# Shaping a minibinder for a CopY family regulator

A lone tyrosine is the only aromatic residue in this largely helical site on a CopY family transcriptional regulator from Actinomycetes. The binder is an 84-residue minibinder with three helices. All structures and binding outcomes here are computed rather than measured.

Target sequence: MSAEPVGSAHGYIRSRADYLTRLRRIEGQARGLQRMVEEDQYCIDILTQVSAMTKALQAVALGLLADHIGHCVVNAAAAGDSAEAQAKLTEANEAIARLVRS

Starting binder sequence: SDDDDEIARRLERALRRQQRRMRRLERAMRRNHHRVRYDADLAVRLFNALVRAFRAAMRHGNRKLAFQILQTIARLLRVLAESL

Predicted starting complex, target first:
Amino acid sequence: MSAEPVGSAHGYIRSRADYLTRLRRIEGQARGLQRMVEEDQYCIDILTQVSAMTKALQAVALGLLADHIGHCVVNAAAAGDSAEAQAKLTEANEAIARLVRS
Amino acid sequence: SDDDDEIARRLERALRRQQRRMRRLERAMRRNHHRVRYDADLAVRLFNALVRAFRAAMRHGNRKLAFQILQTIARLLRVLAESL
């Protein structure tokens, strides 16, 4: 079903808003980093800001993975579509493994 | 069959172990929310969704899928633990 259910995925709607809020904060951090470079600020202060952005992006990445796994695998398992569920689970396992090592 | 019943019992015990582990991790994440990389509420939502998927696989008799879901749960909990 290509009509994504704004009304049927209540947690999905909240997750979108949460992600956009977090991403807007990261966007602001990137603009701040641009100004620090333009102003020739001390490189250690710049690296500290880069570290903060990296951590913020990693939190978004885990959240996106969690929503993908929860939505796709739950729906496929509930529908009894075993092949679809297994394919999505394999993707999720690979993504989780990357996050553990990043 | 008796083998299938034994597999189902083992899967249910494994799920209960992961649920206990998740409760411990949830408490730790909420205590350390300023240092934790992940949102505890999002982690709990994913965990509960995987439990629902496990239950659906078990209702459909798909022990292989149920086991694969448990493996994913174990990896998720490992990721969460390493972030603390």

Each step makes one substitution in the binder and compares the variant with the parent sequence, meaning the best design so far.

## Helices 2 and 3 and the loop between them

Problem 1: Ala53Leu enlarges a helix 2 side chain. The starting binder cannot be placed reliably on the target, so the alanine's partners are unknown. Good idea or bad idea for binding?

Solution: Bad idea; predicted binding drops. The variant's placement is also uncertain, so contacts cannot explain the loss.

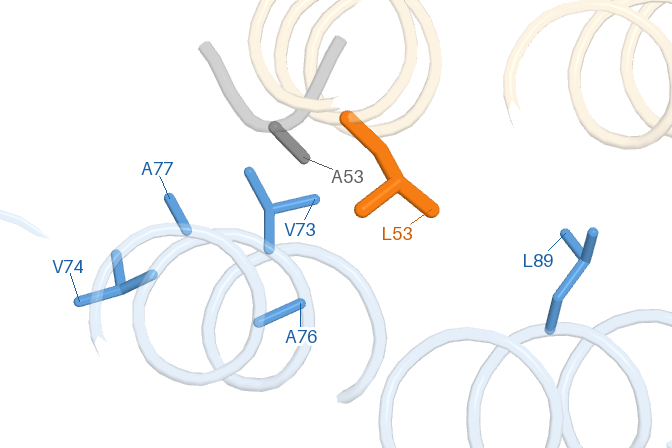
Binder Ala53Leu, with the old side chain in gray, the new one in orange, and target residues including Val73, Val74 and Ala77 in blue. The close-ups each come from a single predicted structure, whose polar contacts are dashed; a bond that most other predictions lack is treated as absent in the text.

Problem 2: Thr72Leu removes a hydroxyl group from helix 3, at a position with no established contacts. Is it harmful or helpful to the complex?

Solution: Harmful, the prediction says. The more hydrophobic side chain does not bring a dependable binding mode.

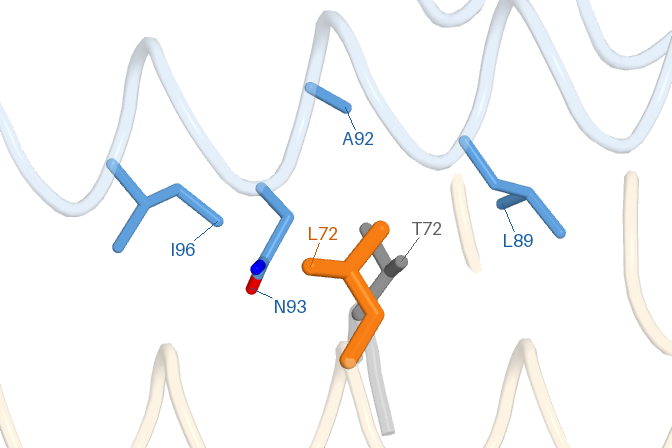
Binder Thr72Leu with target Leu89, Ala92, Asn93 and Ile96.

Problem 3: His60Ile replaces a polar ring in helix 2, its partners unknown, with a branched hydrocarbon. Is this variant worse at binding than the parent sequence?

Solution: Yes, it is predicted to be worse. The complex remains too uncertain to show why.

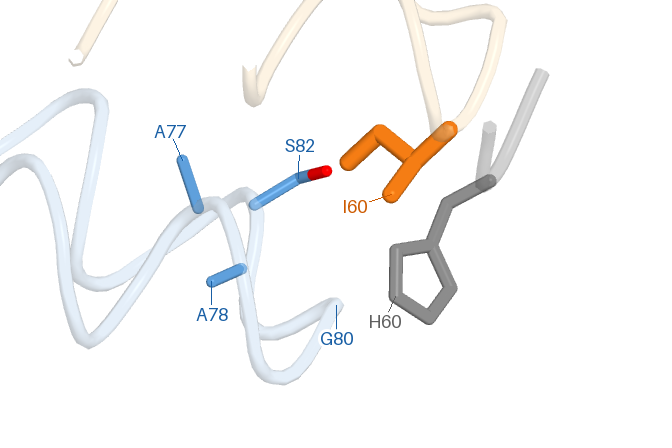
Binder His60Ile with target Ala77, Ala78, Gly80 and Ser82.

Problem 4: Asn62Tyr puts a large aromatic ring in the connecting loop, where the asparagine has no assigned partner. Does binding go down?

Solution: Yes, computed binding goes down, and the docking stays doubtful. A bulky ring may suit this short turn poorly.

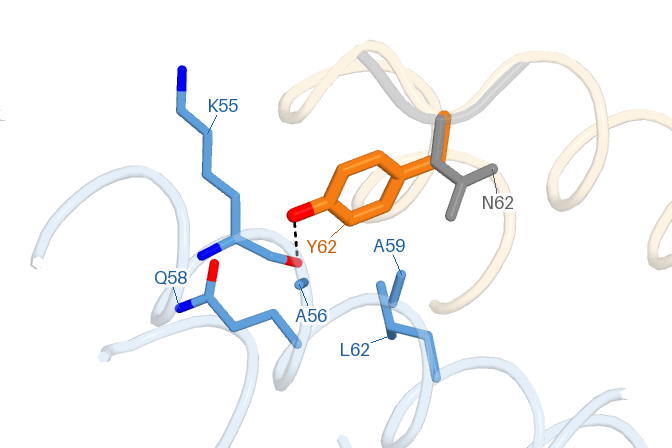
Binder Asn62Tyr, with the old binder laid onto the new pose, and target residues including Lys55, Gln58 and Leu62.

Problem 5: Ala53Val adds a branched side chain to helix 2 in place of an alanine with unresolved contacts. True or false: it would outperform the parent sequence.

Solution: False, it is expected to underperform, again without a trustworthy placement. Leucine and valine both lose to alanine, which may reflect a preference for a small residue here.

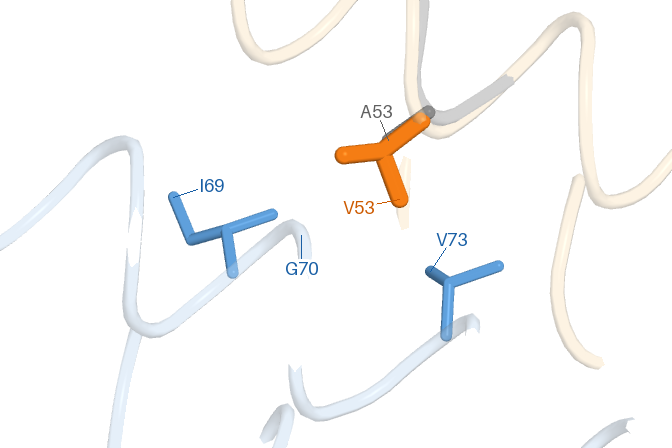
Binder Ala53Val, with the old binder laid onto the new pose, and target Ile69, Gly70 and Val73.

Problem 6: Gln68Phe exchanges a helix 3 amide, whose contacts are undetermined, for an aromatic ring. Does the variant bind more tightly than the parent sequence?

Solution: No; modelled binding is weaker. No credible arrangement of the two proteins emerges to suggest a cause.

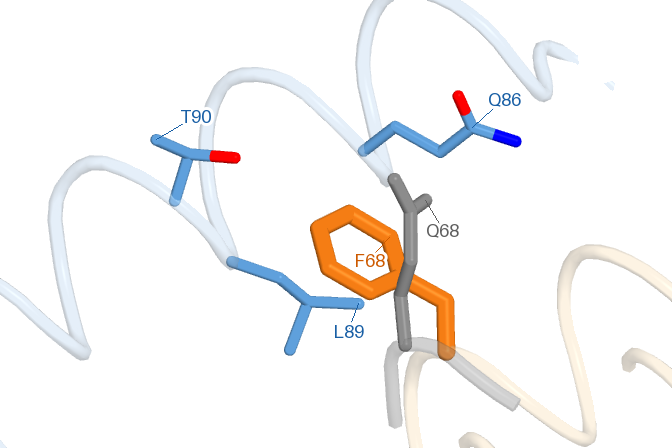
Binder Gln68Phe with target Gln86, Leu89 and Thr90.

Problem 7: Ile69Met makes a hydrophobic side chain in the binder's helix 3 more flexible. What the isoleucine touches is unclear. Is this a good or a bad idea?

Solution: A bad one, as predicted affinity falls. The binder still has no settled position, leaving the reason open.

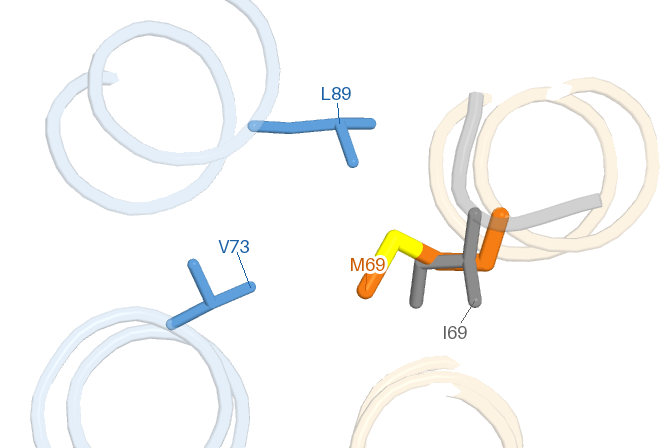
Binder Ile69Met with target Val73 and Leu89.

Problem 8: His60Leu puts a helix-friendly hydrophobic residue in helix 2, where the histidine has no known partner. Does it help or harm the complex?

Solution: It harms predicted binding, and the pose remains unreliable. As with isoleucine, hydrophobicity here does not appear to be what the starting binder lacks.

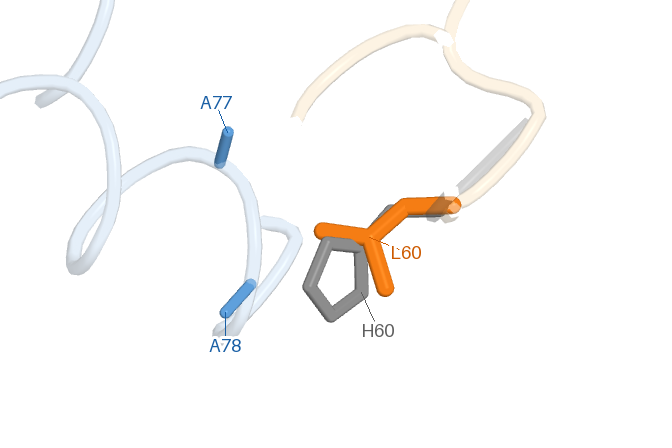
Binder His60Leu, with the old binder laid onto the new pose, and target Ala77 and Ala78.

Problem 9: Thr72Lys replaces the helix 3 threonine, its contacts undefined, with a long, positively charged side chain. Is the variant worse than the parent sequence?

Solution: Yes, it is computed to bind worse. Neither leucine nor lysine improves on threonine, though the uncertain structures cannot say why.

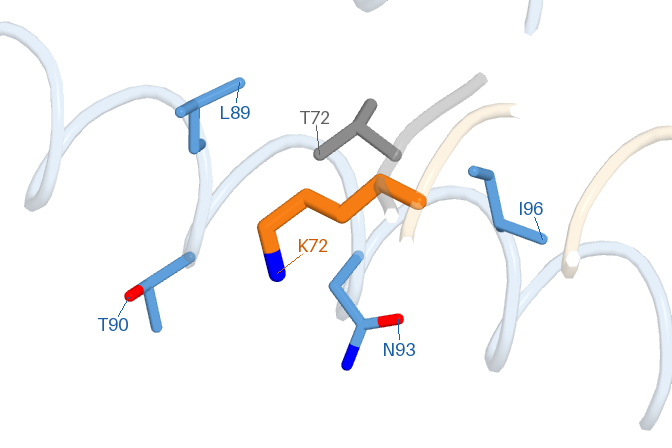
Binder Thr72Lys with target Leu89, Thr90, Asn93 and Ile96.

Problem 10: Asn62Asp turns the loop amide, which has no assigned partner, into a carboxylate of similar size. Does binding decline?

Solution: No, predicted binding rises greatly, and this variant becomes the parent sequence. The binder now takes a well-defined position, with its Asp62 hydrogen-bonded to target Ser82. Aspartate is a stronger hydrogen-bond acceptor than asparagine or tyrosine, which may help anchor the loop. Its charge could also stabilize a turn surrounded by the binder's basic residues.

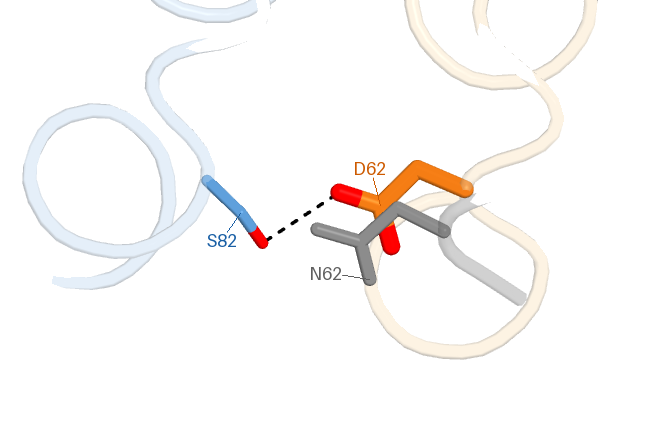
Binder Asn62Asp with target Ser82.

## The early turns of helix 2

Problem 11: Leu42Glu puts a negative charge where the binder's leucine rests against target Ala59, Leu62 and Gly63. True or false: the variant would outperform the parent sequence.

Solution: True, by a large predicted margin, and Leu42Glu is carried forward alongside Asn62Asp. Binder Glu42 forms a salt bridge with target Arg22 while still touching Ala59 and Leu62. The Gly63 contact disappears, as does one between binder Leu46 and target Ile69. The charge pair probably outweighs these losses, with glutamate's hydrocarbon stem preserving some of the packing.

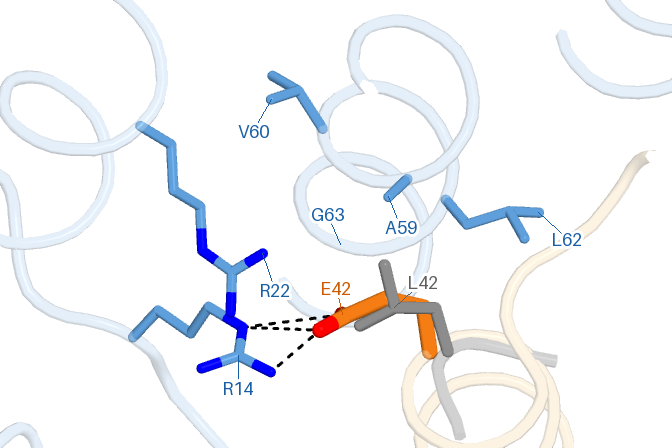
Binder Leu42Glu with target residues including Arg22, Ala59, Leu62 and Gly63.

Problem 12: Arg45Lys changes a binder residue that lies against target Ala66 and forms a salt bridge with target Asp67. Does the variant bind more tightly?

Solution: No, predicted binding is essentially unchanged, so arginine stays. Lysine keeps both interactions, suggesting that a positive charge on a long stem is what matters.

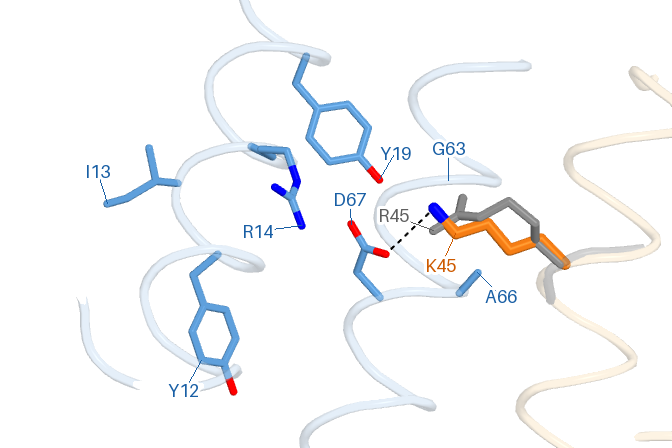
Binder Arg45Lys with target residues including Tyr19, Ala66 and Asp67.

## Along the length of helix 2

Problem 13: Binder His60, at the helix's far end, hydrogen-bonds to the backbone of target Ala78 and nestles against Ala78 and Gly80. Is His60Arg a good or a bad idea?

Solution: A bad idea; predicted binding drops sharply. The binder can no longer be placed with confidence. A long, charged arginine may be unable to reproduce the compact ring's fit against the target backbone.

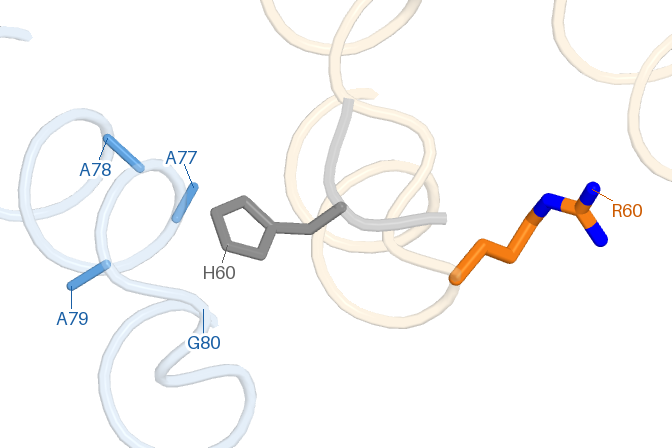
Binder His60Arg, laid onto the earlier design's pose, with target Ala77, Ala78, Ala79 and Gly80.

Problem 14: Ala43Ser adds a hydroxyl to a binder residue that only grazes target Leu62. Is it harmful or helpful?

Solution: Neither; the prediction is roughly neutral, and the parent sequence stands. Serine makes the same glancing contact, probably too marginal to matter. Elsewhere, binder Arg37 gains a hydrogen bond to the backbone of target Val100, without evident benefit.

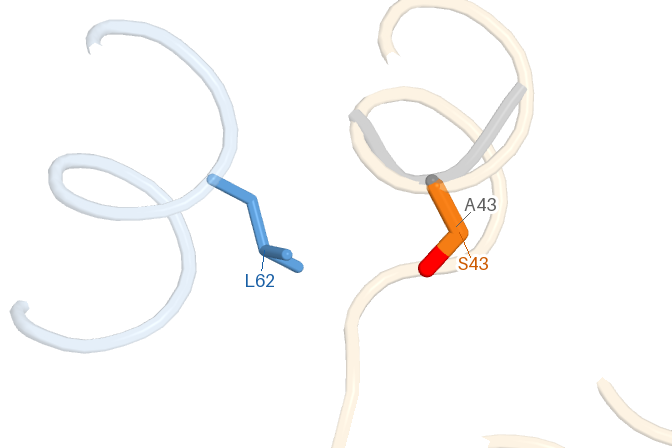
Binder Ala43Ser with target Leu62.

Problem 15: Leu50Val shortens a mid-helix binder side chain that leans on target Ile69. Is this variant worse than the parent sequence?

Solution: No, they are comparable in the model, and leucine is retained. Valine still reaches target Ile69, so a smaller hydrophobic residue seems sufficient. Meanwhile, binder Ala53 shifts from target Val74 to Val73, and binder Arg45 loses its packing against target Ala66.

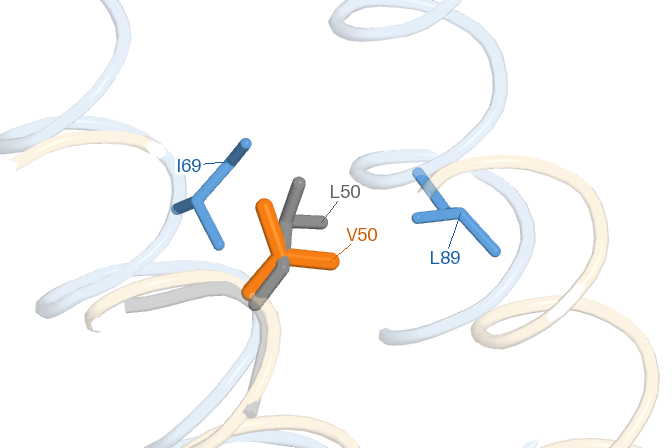
Binder Leu50Val with target Ile69 and Leu89.

Problem 16: His60Leu is now made in a parent sequence carrying Glu42 and Asp62, where the histidine meets target Ala78 and Gly80. Does binding go down in this setting?

Solution: Yes, predicted binding falls steeply, so histidine stays. The leucine sits against target Ser82, Ala85 and Gln86 instead, and binder Leu65 loses touch with Gln86. Leucine's side chain cannot hydrogen-bond to the target's Ala78 backbone, and its new packing apparently does not compensate.

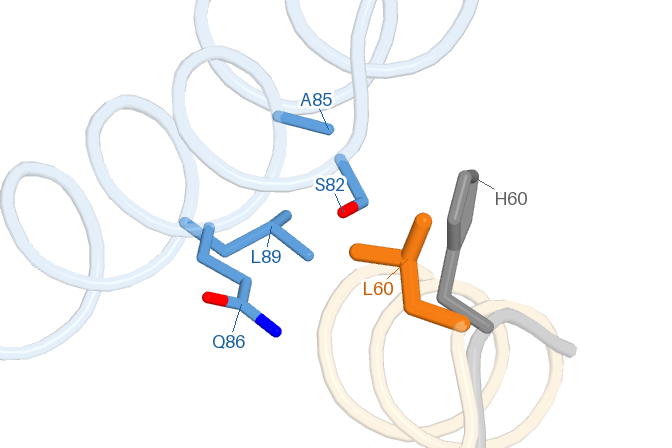
Binder His60Leu, with the old binder laid onto the new pose, and target Ser82, Ala85, Gln86 and Leu89.

Problem 17: Leu50Asn places an amide where the binder's leucine meets target Ile69. True or false: this variant would outperform the parent sequence.

Solution: False, it is expected to do far worse, and its position on the target becomes uncertain. Since valine is tolerated, polarity is the likelier cause than size: an amide gives up water on burial and finds no hydrogen-bond partner in an isoleucine side chain.

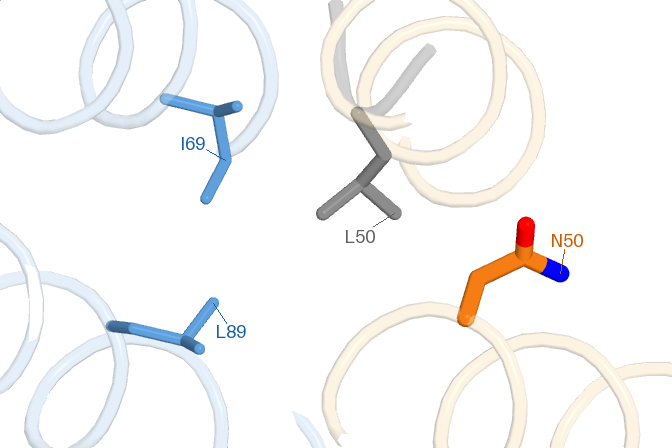
Binder Leu50Asn, laid onto the earlier design's pose, with target Ile69 and Leu89.

Problem 18: Ala43Met lengthens the binder side chain that just brushes target Leu62. Does the variant bind more tightly than the parent sequence?

Solution: No, computed binding holds about level, and alanine stays. Methionine packs more fully against target Leu62. Binder Arg37 gains a hydrogen bond to the backbone of target Val100, while binder Arg75 loses contact with target Ile96. With serine also neutral, position 43 appears permissive.

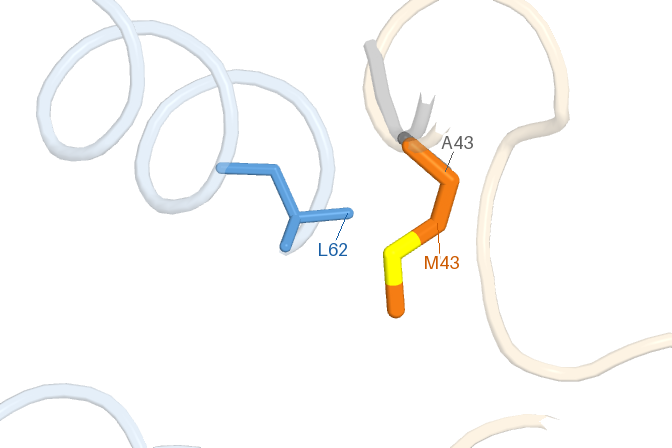
Binder Ala43Met with target Leu62.

## The whole interface

The best design overall combines Leu42Glu and Asn62Asp. It ranks far above the start in predicted binding and has a confidently modelled interface.

Final binder sequence: SDDDDEIARRLERALRRQQRRMRRLERAMRRNHHRVRYDADEAVRLFNALVRAFRAAMRHGDRKLAFQILQTIARLLRVLAESL

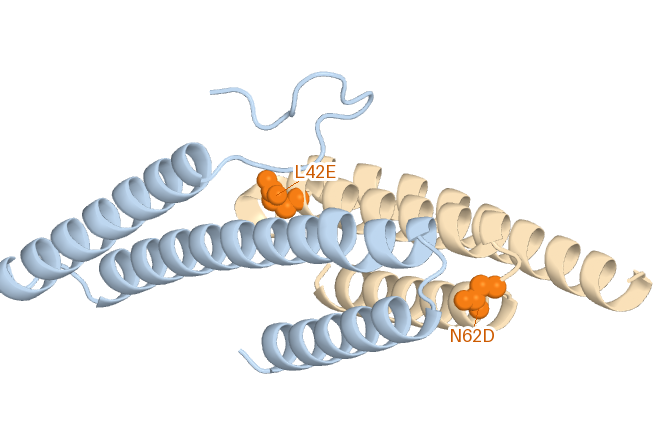
The final complex, with the target in pale blue, the binder in pale orange, and the side chains changed by Leu42Glu and Asn62Asp as orange spheres.

The predictions favor a hydrophobic face with well-matched polar residues around it. In helix 2, binder Leu46 covers target Leu65 and Ala66, binder Ala49 and Leu50 meet target Ile69, and binder Ala53 meets target Val74. In helix 3, binder Leu65, Ile69 and Val79 contact target Ala85, Leu89 and Val100, respectively, while binder Thr72 hydrogen-bonds to target Asn93.

The clearest predicted gains come from two acidic binder residues: aspartate at 62 for target Ser82, and glutamate at 42 for target Arg22. The models also favor keeping histidine at 60 for the backbone of target Ala78. Either arginine or lysine serves at 45 opposite target Asp67, and either leucine or valine at 50. Position 43 accepts alanine, serine or methionine about equally.

The changes most strongly disfavored are asparagine at binder position 50 and arginine or leucine at 60. Larger residues at 53, isoleucine at 60, tyrosine at 62, phenylalanine at 68, methionine at 69, and leucine or lysine at 72 also lower predicted binding, though that evidence comes only from designs whose placement on the target is uncertain.